# Engineering a Nanobody Against a Metallophosphoesterase

The target is a metallophosphoesterase from Rossellomorea marisflavi.

Target sequence: MEKIKKNSIPDKSRVIVIGDIHGKLDLLKELVQKVHVQRDDRLLFIGDLCEKGPDSSGVVDYIMELSVKSPNVHVLEGNCDTLVDDLMELNPDLIGYLNCREKSLFHEWMIKEDMTFSKGTGIEEMKNVLVNSFSKQIEWLSGLPTAIESERYLFVHAGIDPGEEWHETSRMEALT

Starting nanobody, numbered sequentially rather than by an antibody scheme: EVQLVESGGGLVQAGGSLRLSCVASGITDDNSVMAWYRQPPGNERDWVATILREHIFYADSVKGRFTVSRDNAKNTLYLQMNSLEPEDTATYYCWDRENDIWGQGTLVTVSS

Predicted starting complex, target first:
């Protein structure tokens, strides 16, 4: 299901695009400081907030805090949204996915709740634990758009080829 | 179309209380992200608080003094302001993230 946010970025604004974060909170904070964001700038996080790095939960918290404080911070859906949707829908494939990984956002959160993720963990039990402690982050992630429009551009995570040009027909299909 | 109208501003003595309202017309989603901002005279607009469903985020300067609530039956967002200080003097605006719209603002003046 595609979520398109229309006309949220003025064409005249400087847009600072940040991607490939993958749980690297310390590097992310250093980068944001170094770019010297100005009042009229737009800061766009293009997904891939989580996984691989040491602090996916910290990256989520940091970006969520930035986005709730400023209308000029924009965040696109990444892989974390897919996992959150799977959790909320009680998709049993999520347990299989997590069993094949050593580290994920959900592993970090389970550890924070003094739980070890294991083969016997049921998805409903996991949902109950995580929603109790991380409902704020879960609700924030589930609300992220898949694309953001300006007058001239469509900003997307890497799942859409910008070279194809979004014709009016293709844009209307993405909005439905 | 969504429209936001703030009300409840006025003149109040330091240490006093005031309750602001933001009435939204045309909103159909109880889960919309909404926020309060304020613009002190001669200064830039500052963030005050954001509500995301049932979760509320506050600026450090207002924590413990201000409380946000939402009445979905009335499509109204509230800002309860207690222990007001002269530094709280500003025009207060509500904002709806989904529609990227602002109200016209309501002036709060806190006299010393």
């Amino acid at each position: 299901m595609e979520k398109i946010k229309k006309n949220s970025i003025p064409d005249k604004s400087r847009v600072i695009v940040i991607g490939d974060i993958h749980g690297k909170l310390d590097l992310l904070k250093e980068l944001v400081q170094k770019v010297h964001v100005q009042r009229d700038d737009r800061l766009l996080f293009i997904g891939d907030l989580c996984e691989k790095g040491p602090d996916s939960s910290g990256v989520v918290d940091y970006i969520m805090e930035l986005s709730v404080k400023s209308p000029n911070v924009h965040v696109l859906e990444g892989n974390c949204d897919t996992l959150v949707d799977d959790l909320m829908e009680l998709n049993p494939d999520l347990i299989g996915y997590l069993n094949c990984r050593e580290k994920s956002l959900f592993h970090e959160w389970m550890i924070k709740e003094d739980m070890t993720f294991s083969k016997g963990t049921g998805i409903e039990e996991m949902k109950n634990v995580l929603v109790n402690s991380f409902s704020k982050q879960i609700e924030w992630l589930s609300g992220l758009p898949t694309a953001i429009e300006s007058e001239r551009y469509l900003f997307v995570h890497a799942g859409i080829d910008p070279g194809e040009e979004w014709h009016e027909t293709s844009r209307m299909e993405a909005l439905t | 179309e969504v429209q936001l109208v703030e009300s409840g501003g006025g003149l109040v003595q330091a240490g006093g209380s005031l309750r602001l309202s933001c009435v939204a017309s045309g909103i159909t989603d109880d889960n919309s992200v909404m926020a309060w901002y304020r613009q002190p005279p001669g200064n830039e607009r500052d963030w005050v608080a954001t509500i995301l469903r049932e979760h509320i985020f506050y600026a450090d300067s207002v924590k413990g003094r201000f409380t946000v609530s939402r009445d979905n039956a009335k499509n109204t967002l509230y800002l309860q302001m207690n222990s007001l200080e002269p530094e709280d003097t500003a025009t207060y605006y509500c904002w709806d993230r989904e529609n990227d719209i602002w109200g016209q603002g309501t002036l709060v003046t806190v006299s010393s």

Every structure and every effect on binding described here comes from computation, not from experiment.

## The CDR2 face

Round 1. Carrying L52N+R53N+F57I, the binder is predicted to attach far less firmly than the starting design, which remains the parent. In the parent's CDR2, Leu52 rests against target Trp140, Arg53 forms a salt bridge with target Glu139, and Phe57 lies against target Met64, Val68 and Lys136. The variant cannot be placed reliably on the target. Losing nonpolar surface and a charge pair together is a plausible cause, but no single mutation can be blamed.

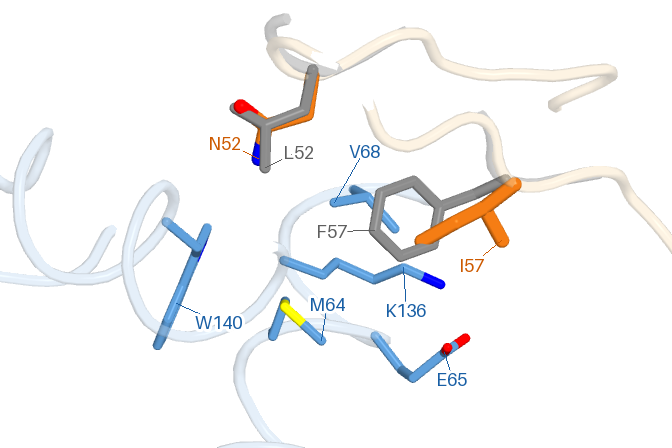
F57I and L52N, overlaid on the parent's pose near target Met64, Val68, Lys136 and Trp140, with old side chains gray, new ones orange and target residues blue. Throughout, dashed lines are the polar contacts of just the one model drawn; the discussion ignores those that don't recur across predictions.

Round 2. The binder is modified through L52V+F57Y+R97K, and its predicted affinity falls. Val52 and Tyr57 keep the partners of the residues they replace. In CDR3, Arg97 only grazes target Lys5 and Trp140, whereas Lys97 hydrogen-bonds to target Ser67 and to the backbone of Ser67 and Val73. With contacts kept or gained, the decline has no evident explanation.

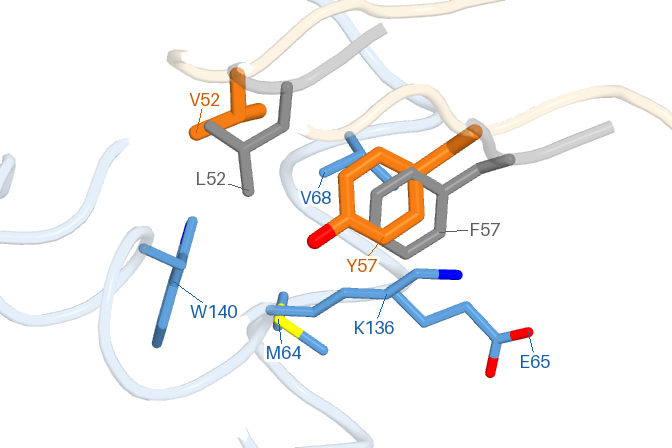
F57Y and L52V beside target Met64, Val68, Lys136 and Trp140.

Round 3. With R53V+H55Y+F57V, the binder is expected to underperform the parent by a wide margin. Besides replacing Arg53 and Phe57, this set removes His55, which hydrogen-bonds to target Ser135 and Glu139 and leans against Ser135 and Lys136. No dependable complex emerges. Valine can supply neither a charge nor a broad aromatic face, and tyrosine may not reproduce histidine's bonding geometry, though these effects cannot be separated.

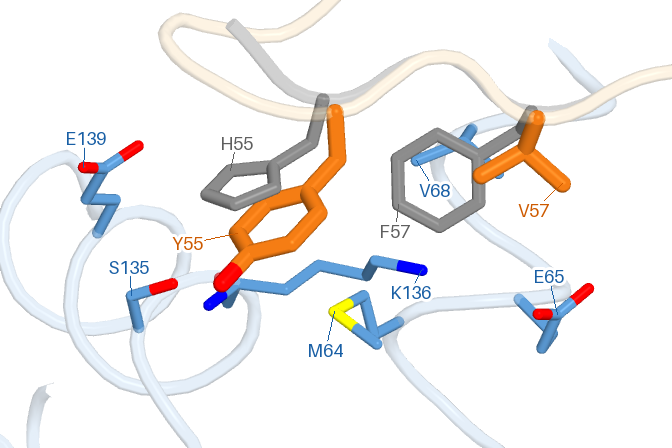
H55Y and F57V, overlaid on the parent's pose near target Met64, Val68, Ser135, Lys136 and Glu139.

Round 4. In the D30L+L52M+R53G variant, predicted recognition of the target is better, and this design becomes the parent. Binder position 30, in CDR1, makes no lasting contact before or after. Met52 extends the reach of Leu52 from target Trp140 alone to Lys136 and Glu139 as well, as a longer, flexible side chain can. Gly53 gives up the salt bridge with target Glu139 but hydrogen-bonds to that residue through its own backbone. The charge pair thus appears dispensable, although the credit belongs to the three mutations jointly.

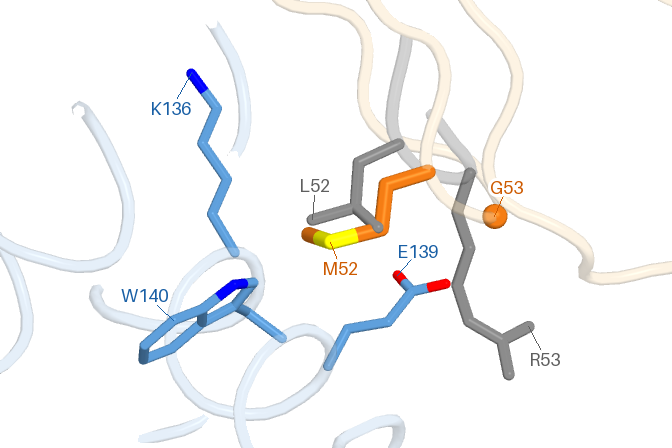
L52M and R53G beside target Lys136, Glu139 and Trp140.

Round 5. Carrying I56F, the binder is predicted to attach about as firmly as before, and the parent is kept. Ile56 has no steady partner on the target, and Phe56 merely brushes target Lys136. Although it sits between two interface residues, this side chain seems to contribute little.

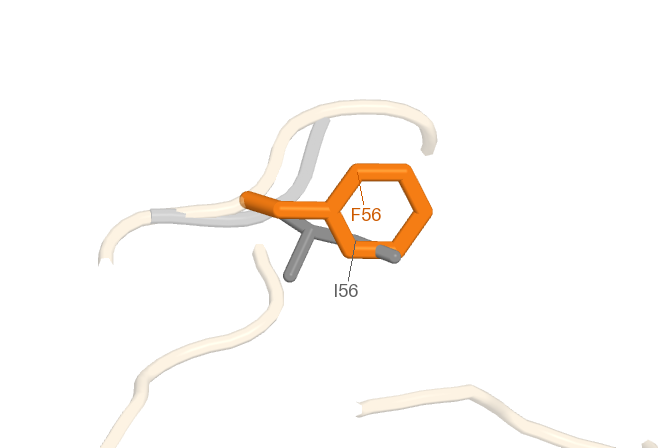
I56F, with no target residue near enough to be drawn.

## The target helices bearing Val68 and Glu139

Round 6. The binder is altered through T50I, and its computed affinity falls sharply. Thr50, in CDR2, both touches target Val68 and hydrogen-bonds to its backbone. With Ile50, no convincing bound arrangement is found. Isoleucine keeps threonine's branched shape but lacks the hydroxyl and is larger, so a lost hydrogen bond and crowding may both contribute.

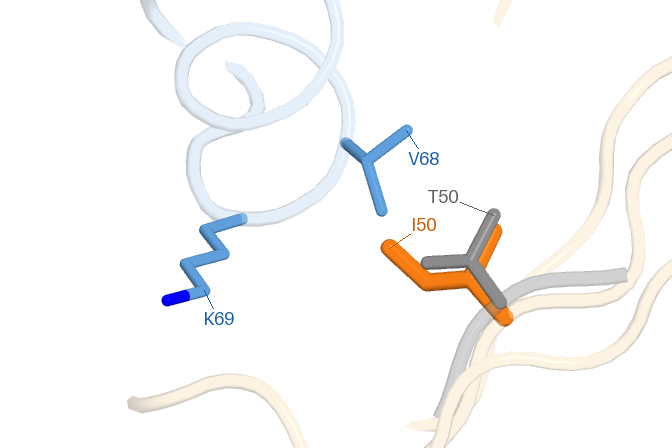
T50I beside target Val68 and Lys69.

Round 7. When G53M is assessed, the binder is predicted to underperform the parent. The backbone hydrogen bond from Gly53 to target Glu139 gives way to simple packing of Met53 against that residue. A nonpolar contact is probably a poor exchange for a hydrogen bond to a charged partner.

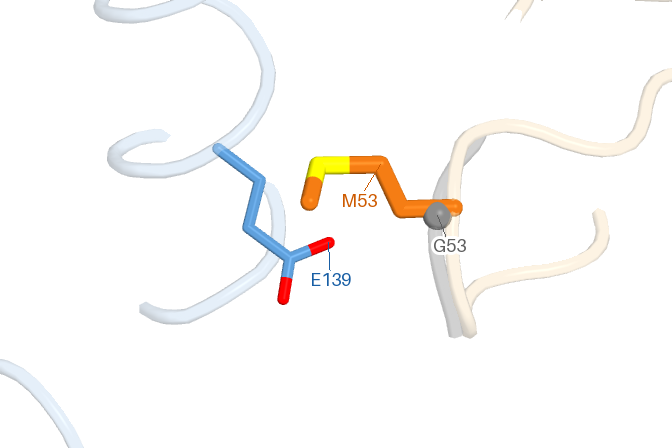
G53M beside target Glu139.

Round 8. In the T50V+H55L+R97N variant, modelled recognition is far poorer. Val50 lacks the hydroxyl that bonds to the backbone of target Val68, and the Leu55 side chain cannot bond to target Ser135 or Glu139. Asn97 removes a positive charge that lies close to target Lys5, which in principle relieves repulsion. The variant has no trustworthy placement, so it is only an inference that the lost polar groups outweigh any such relief.

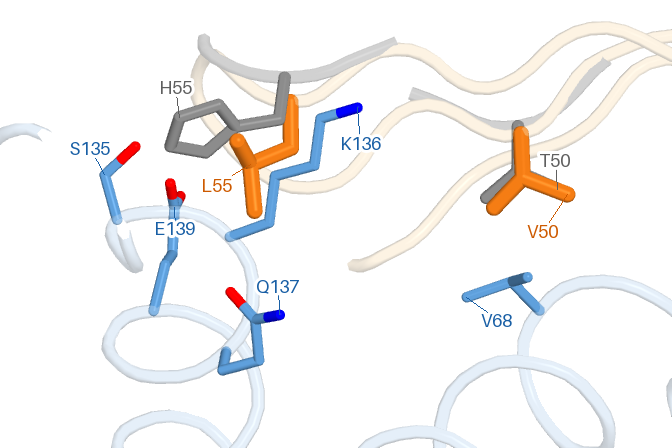
H55L and T50V, overlaid on the parent's pose near target Val68, Ser135, Lys136 and Glu139.

Round 9. Carrying M52N+H55N+W95V, the binder is expected to hold the target less firmly. Asn52 only skims target Glu139 and Trp140, where Met52 fits closely. Asn55 retains histidine's contact with target Lys136 and a hydrogen bond to Glu139, but loses Ser135. In CDR3, Val95 fails to reach target Pro71 as Trp95 does, and framework Trp102 also leaves that proline.

Elsewhere in the binder, the backbone bond to target Glu139 passes from Gly53 to Glu54, while Arg97 moves away from target Lys5 and bonds to the backbone of Ser67 and Val68. These gains apparently do not repay the contacts lost with the smaller side chains.

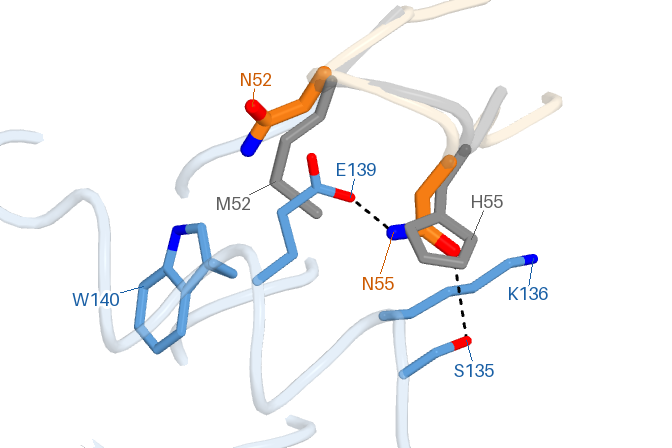
H55N and M52N beside target Ser135, Lys136, Glu139 and Trp140.

Round 10. The mutation is T50A, and predicted affinity falls. Ala50 loses the hydrogen bond to the backbone of target Val68 and scarcely reaches that residue, while binder Met52 loses contact with target Glu139. Since both a smaller and a larger nonpolar replacement fare worse, the site probably favors threonine's hydroxyl together with its modest size.

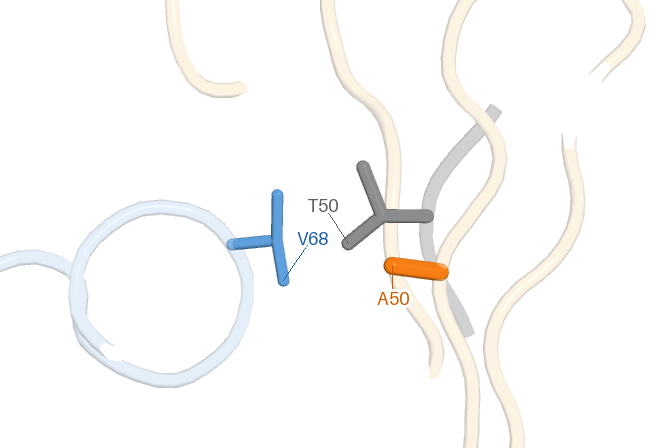
T50A beside target Val68.

Round 11. With F57Y alone, the binder is computed to fall far short of the parent. Tyr57 still meets target Val68 and Lys136 but no longer Met64, and binder Met52 again parts from target Glu139. The only addition is a hydroxyl, which may be hard to accommodate on this largely nonpolar patch and so shift the ring. The same mutation may have contributed to the decline in round 2.

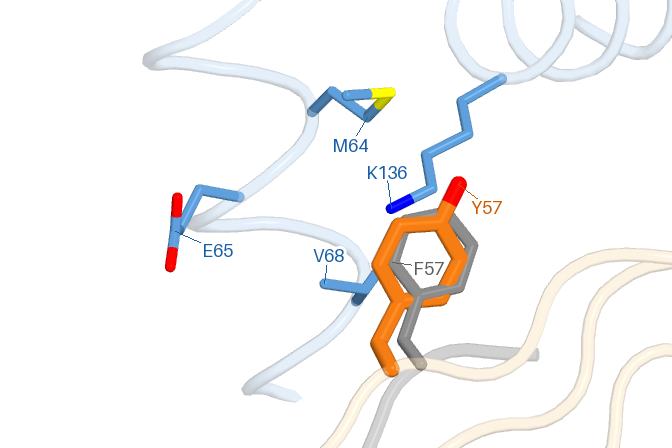
F57Y beside target Met64, Glu65, Val68 and Lys136.

Round 12. In the F57E variant, predicted recognition is much poorer. Glu57 forms a salt bridge with target Lys136, but it sits near the like charge of target Glu65 and forfeits the ring's packing. Binder Met52 shifts from target Glu139 toward Met64 and Val68, and binder Arg97 gains a bond to the backbone of target Trp140. Hydrogen bonds disappear between framework Tyr37 and the backbone of target Lys69, and between binder Gly53 and target Glu139. A charge pair seems no substitute for covering this hydrophobic surface.

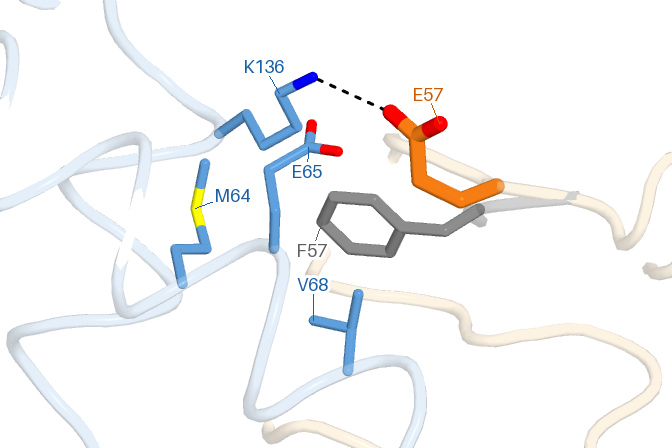
F57E beside target Met64, Glu65, Val68 and Lys136.

Round 13. Carrying G53I, the binder is predicted to attach more firmly, and it becomes the parent. Ile53 keeps the backbone hydrogen bond to target Glu139, and the backbones of binder Glu54 and His55 now join in, although His55 no longer presses against that glutamate. Bulk alone is an unlikely explanation, given the result with methionine. Isoleucine branches close to the main chain and may favor a loop shape that presents its backbone amides to the carboxylate.

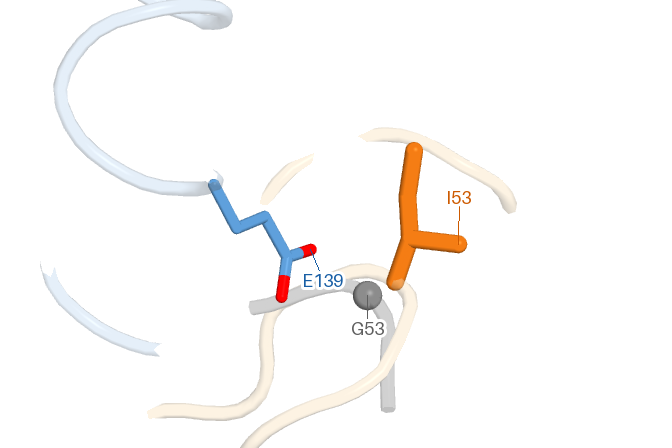
G53I beside target Glu139.

Round 14. The binder is changed through F57L, and its modelled affinity drops. Leu57 touches target Lys136 but loses Met64 and Val68. Binder Thr50 also loses both its packing and its hydrogen bond at target Val68, while binder Tyr37 switches from the backbone of target Lys69 to that of Val68. Hydrophobicity alone appears insufficient: taken with tyrosine and glutamate, leucine suggests that the site needs a flat, wholly nonpolar ring.

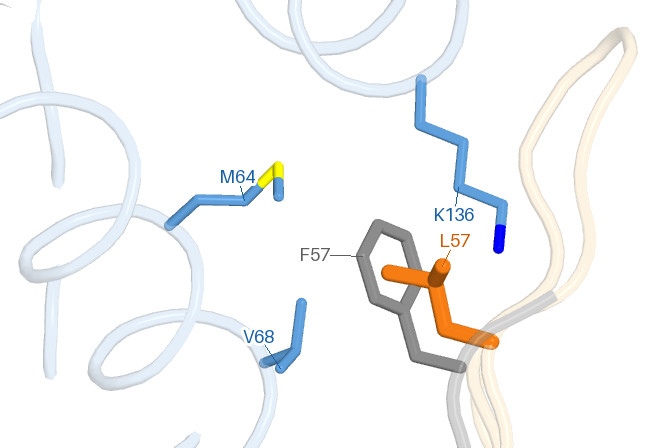
F57L beside target Met64, Val68 and Lys136.

## CDR3 and the turn of CDR2

Round 15. When E98Q is assessed, the binder is predicted to outperform the parent and takes its place. Glu98, in CDR3, makes only glancing contact with target Lys6. Gln98 lies against target Asn7 and forms a main-chain-to-main-chain hydrogen bond with Ser8, on the same strand. Its binder neighbor Arg97 now bonds to the backbone of target Ser67, Ser70 and Val73. Replacing the carboxylate with a neutral amide of similar size may let this part of the loop settle closer to the target.

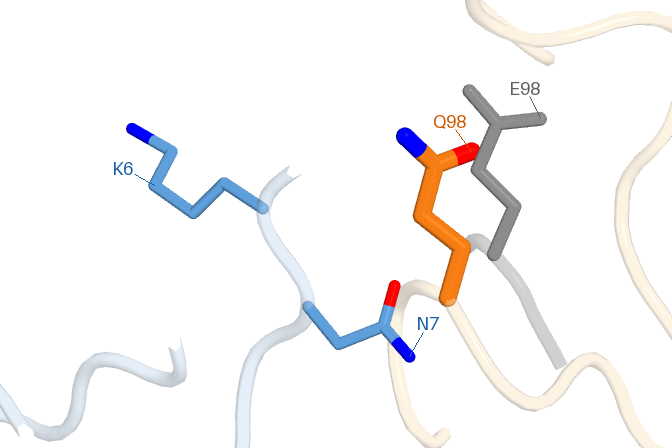
E98Q beside target Lys6 and Asn7.

Round 16. In the E54Q variant, predicted recognition is essentially unchanged, and the parent is retained. Gln54 makes the same backbone hydrogen bond to target Glu139 as Glu54, which probably explains why the exchange matters little. Binder Gln98 loses its contact with target Asn7 at no apparent cost.

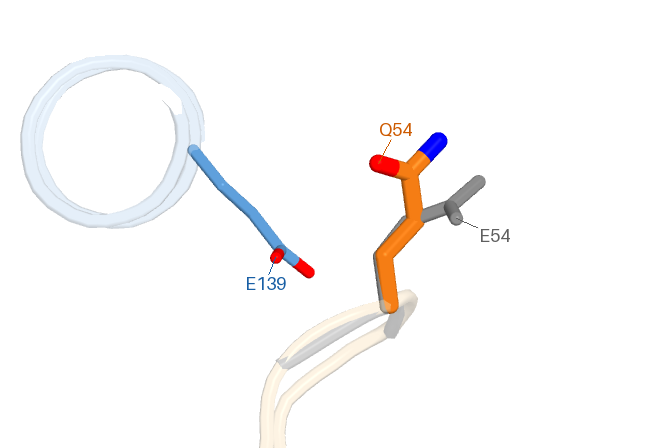
E54Q beside target Glu139.

Round 17. Carrying R97M, the binder is expected to attach far less firmly. Methionine is long, like arginine, but has no guanidinium group to donate hydrogen bonds to the backbone of target Ser67, Ser70 and Val73. The variant yields no reliable binding mode, which suggests that those bonds anchor CDR3 in this parent.

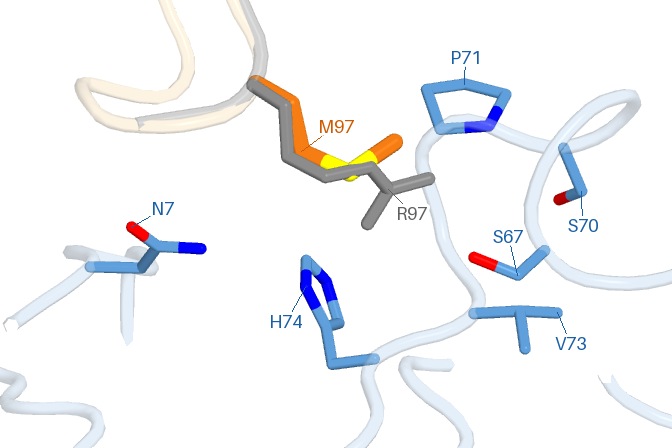
R97M, overlaid on the parent's pose near target Asn7, Ser67, Ser70, Pro71, Val73 and His74.

## The whole interface

The best design is the parent established in round 15. It differs from the start by D30L+L52M+R53I+E98Q and is predicted, with a confidently modelled interface, to bind far better.

Final sequence: EVQLVESGGGLVQAGGSLRLSCVASGITDLNSVMAWYRQPPGNERDWVATIMIEHIFYADSVKGRFTVSRDNAKNTLYLQMNSLEPEDTATYYCWDRQNDIWGQGTLVTVSS

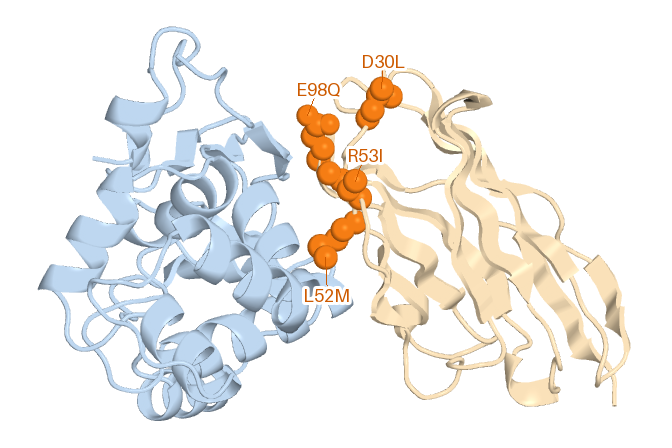
The final complex, with the target pale blue, the binder pale orange and the side chains that differ from the start shown as orange spheres.

In CDR2, the predictions favor phenylalanine at 57 to cover target Met64, Val68 and Lys136, and the small, hydroxyl-bearing Thr50 to bond to the backbone of target Val68. Target Glu139 is best met by the backbone of binder residues 53 to 55, with branched isoleucine at 53. The favored design also places a long nonpolar Met52 against target Trp140 and a hydrogen-bonding His55 at target Ser135 and Glu139, although neither position is mutated alone.

In CDR3, the predictions favor Arg97 as a donor to the target backbone, with neutral Gln98 beside it. Binder Tyr37, Trp95 and Trp102 gather around target Pro71, and binder Trp47 lies along target Val68 and Lys69. Salt bridges join binder Glu44 to target Arg39 and binder Asp100 to target Arg42. These aromatic and acidic residues are not tested individually.

Binder positions 54 and 56 tolerate the mutations tried, and Leu30 has no demonstrated role. The changes to avoid, on these predictions, are a smaller or more polar residue at 57, a purely nonpolar one at 50 or 97, and any residue at 53 that costs the loop its backbone bond to target Glu139.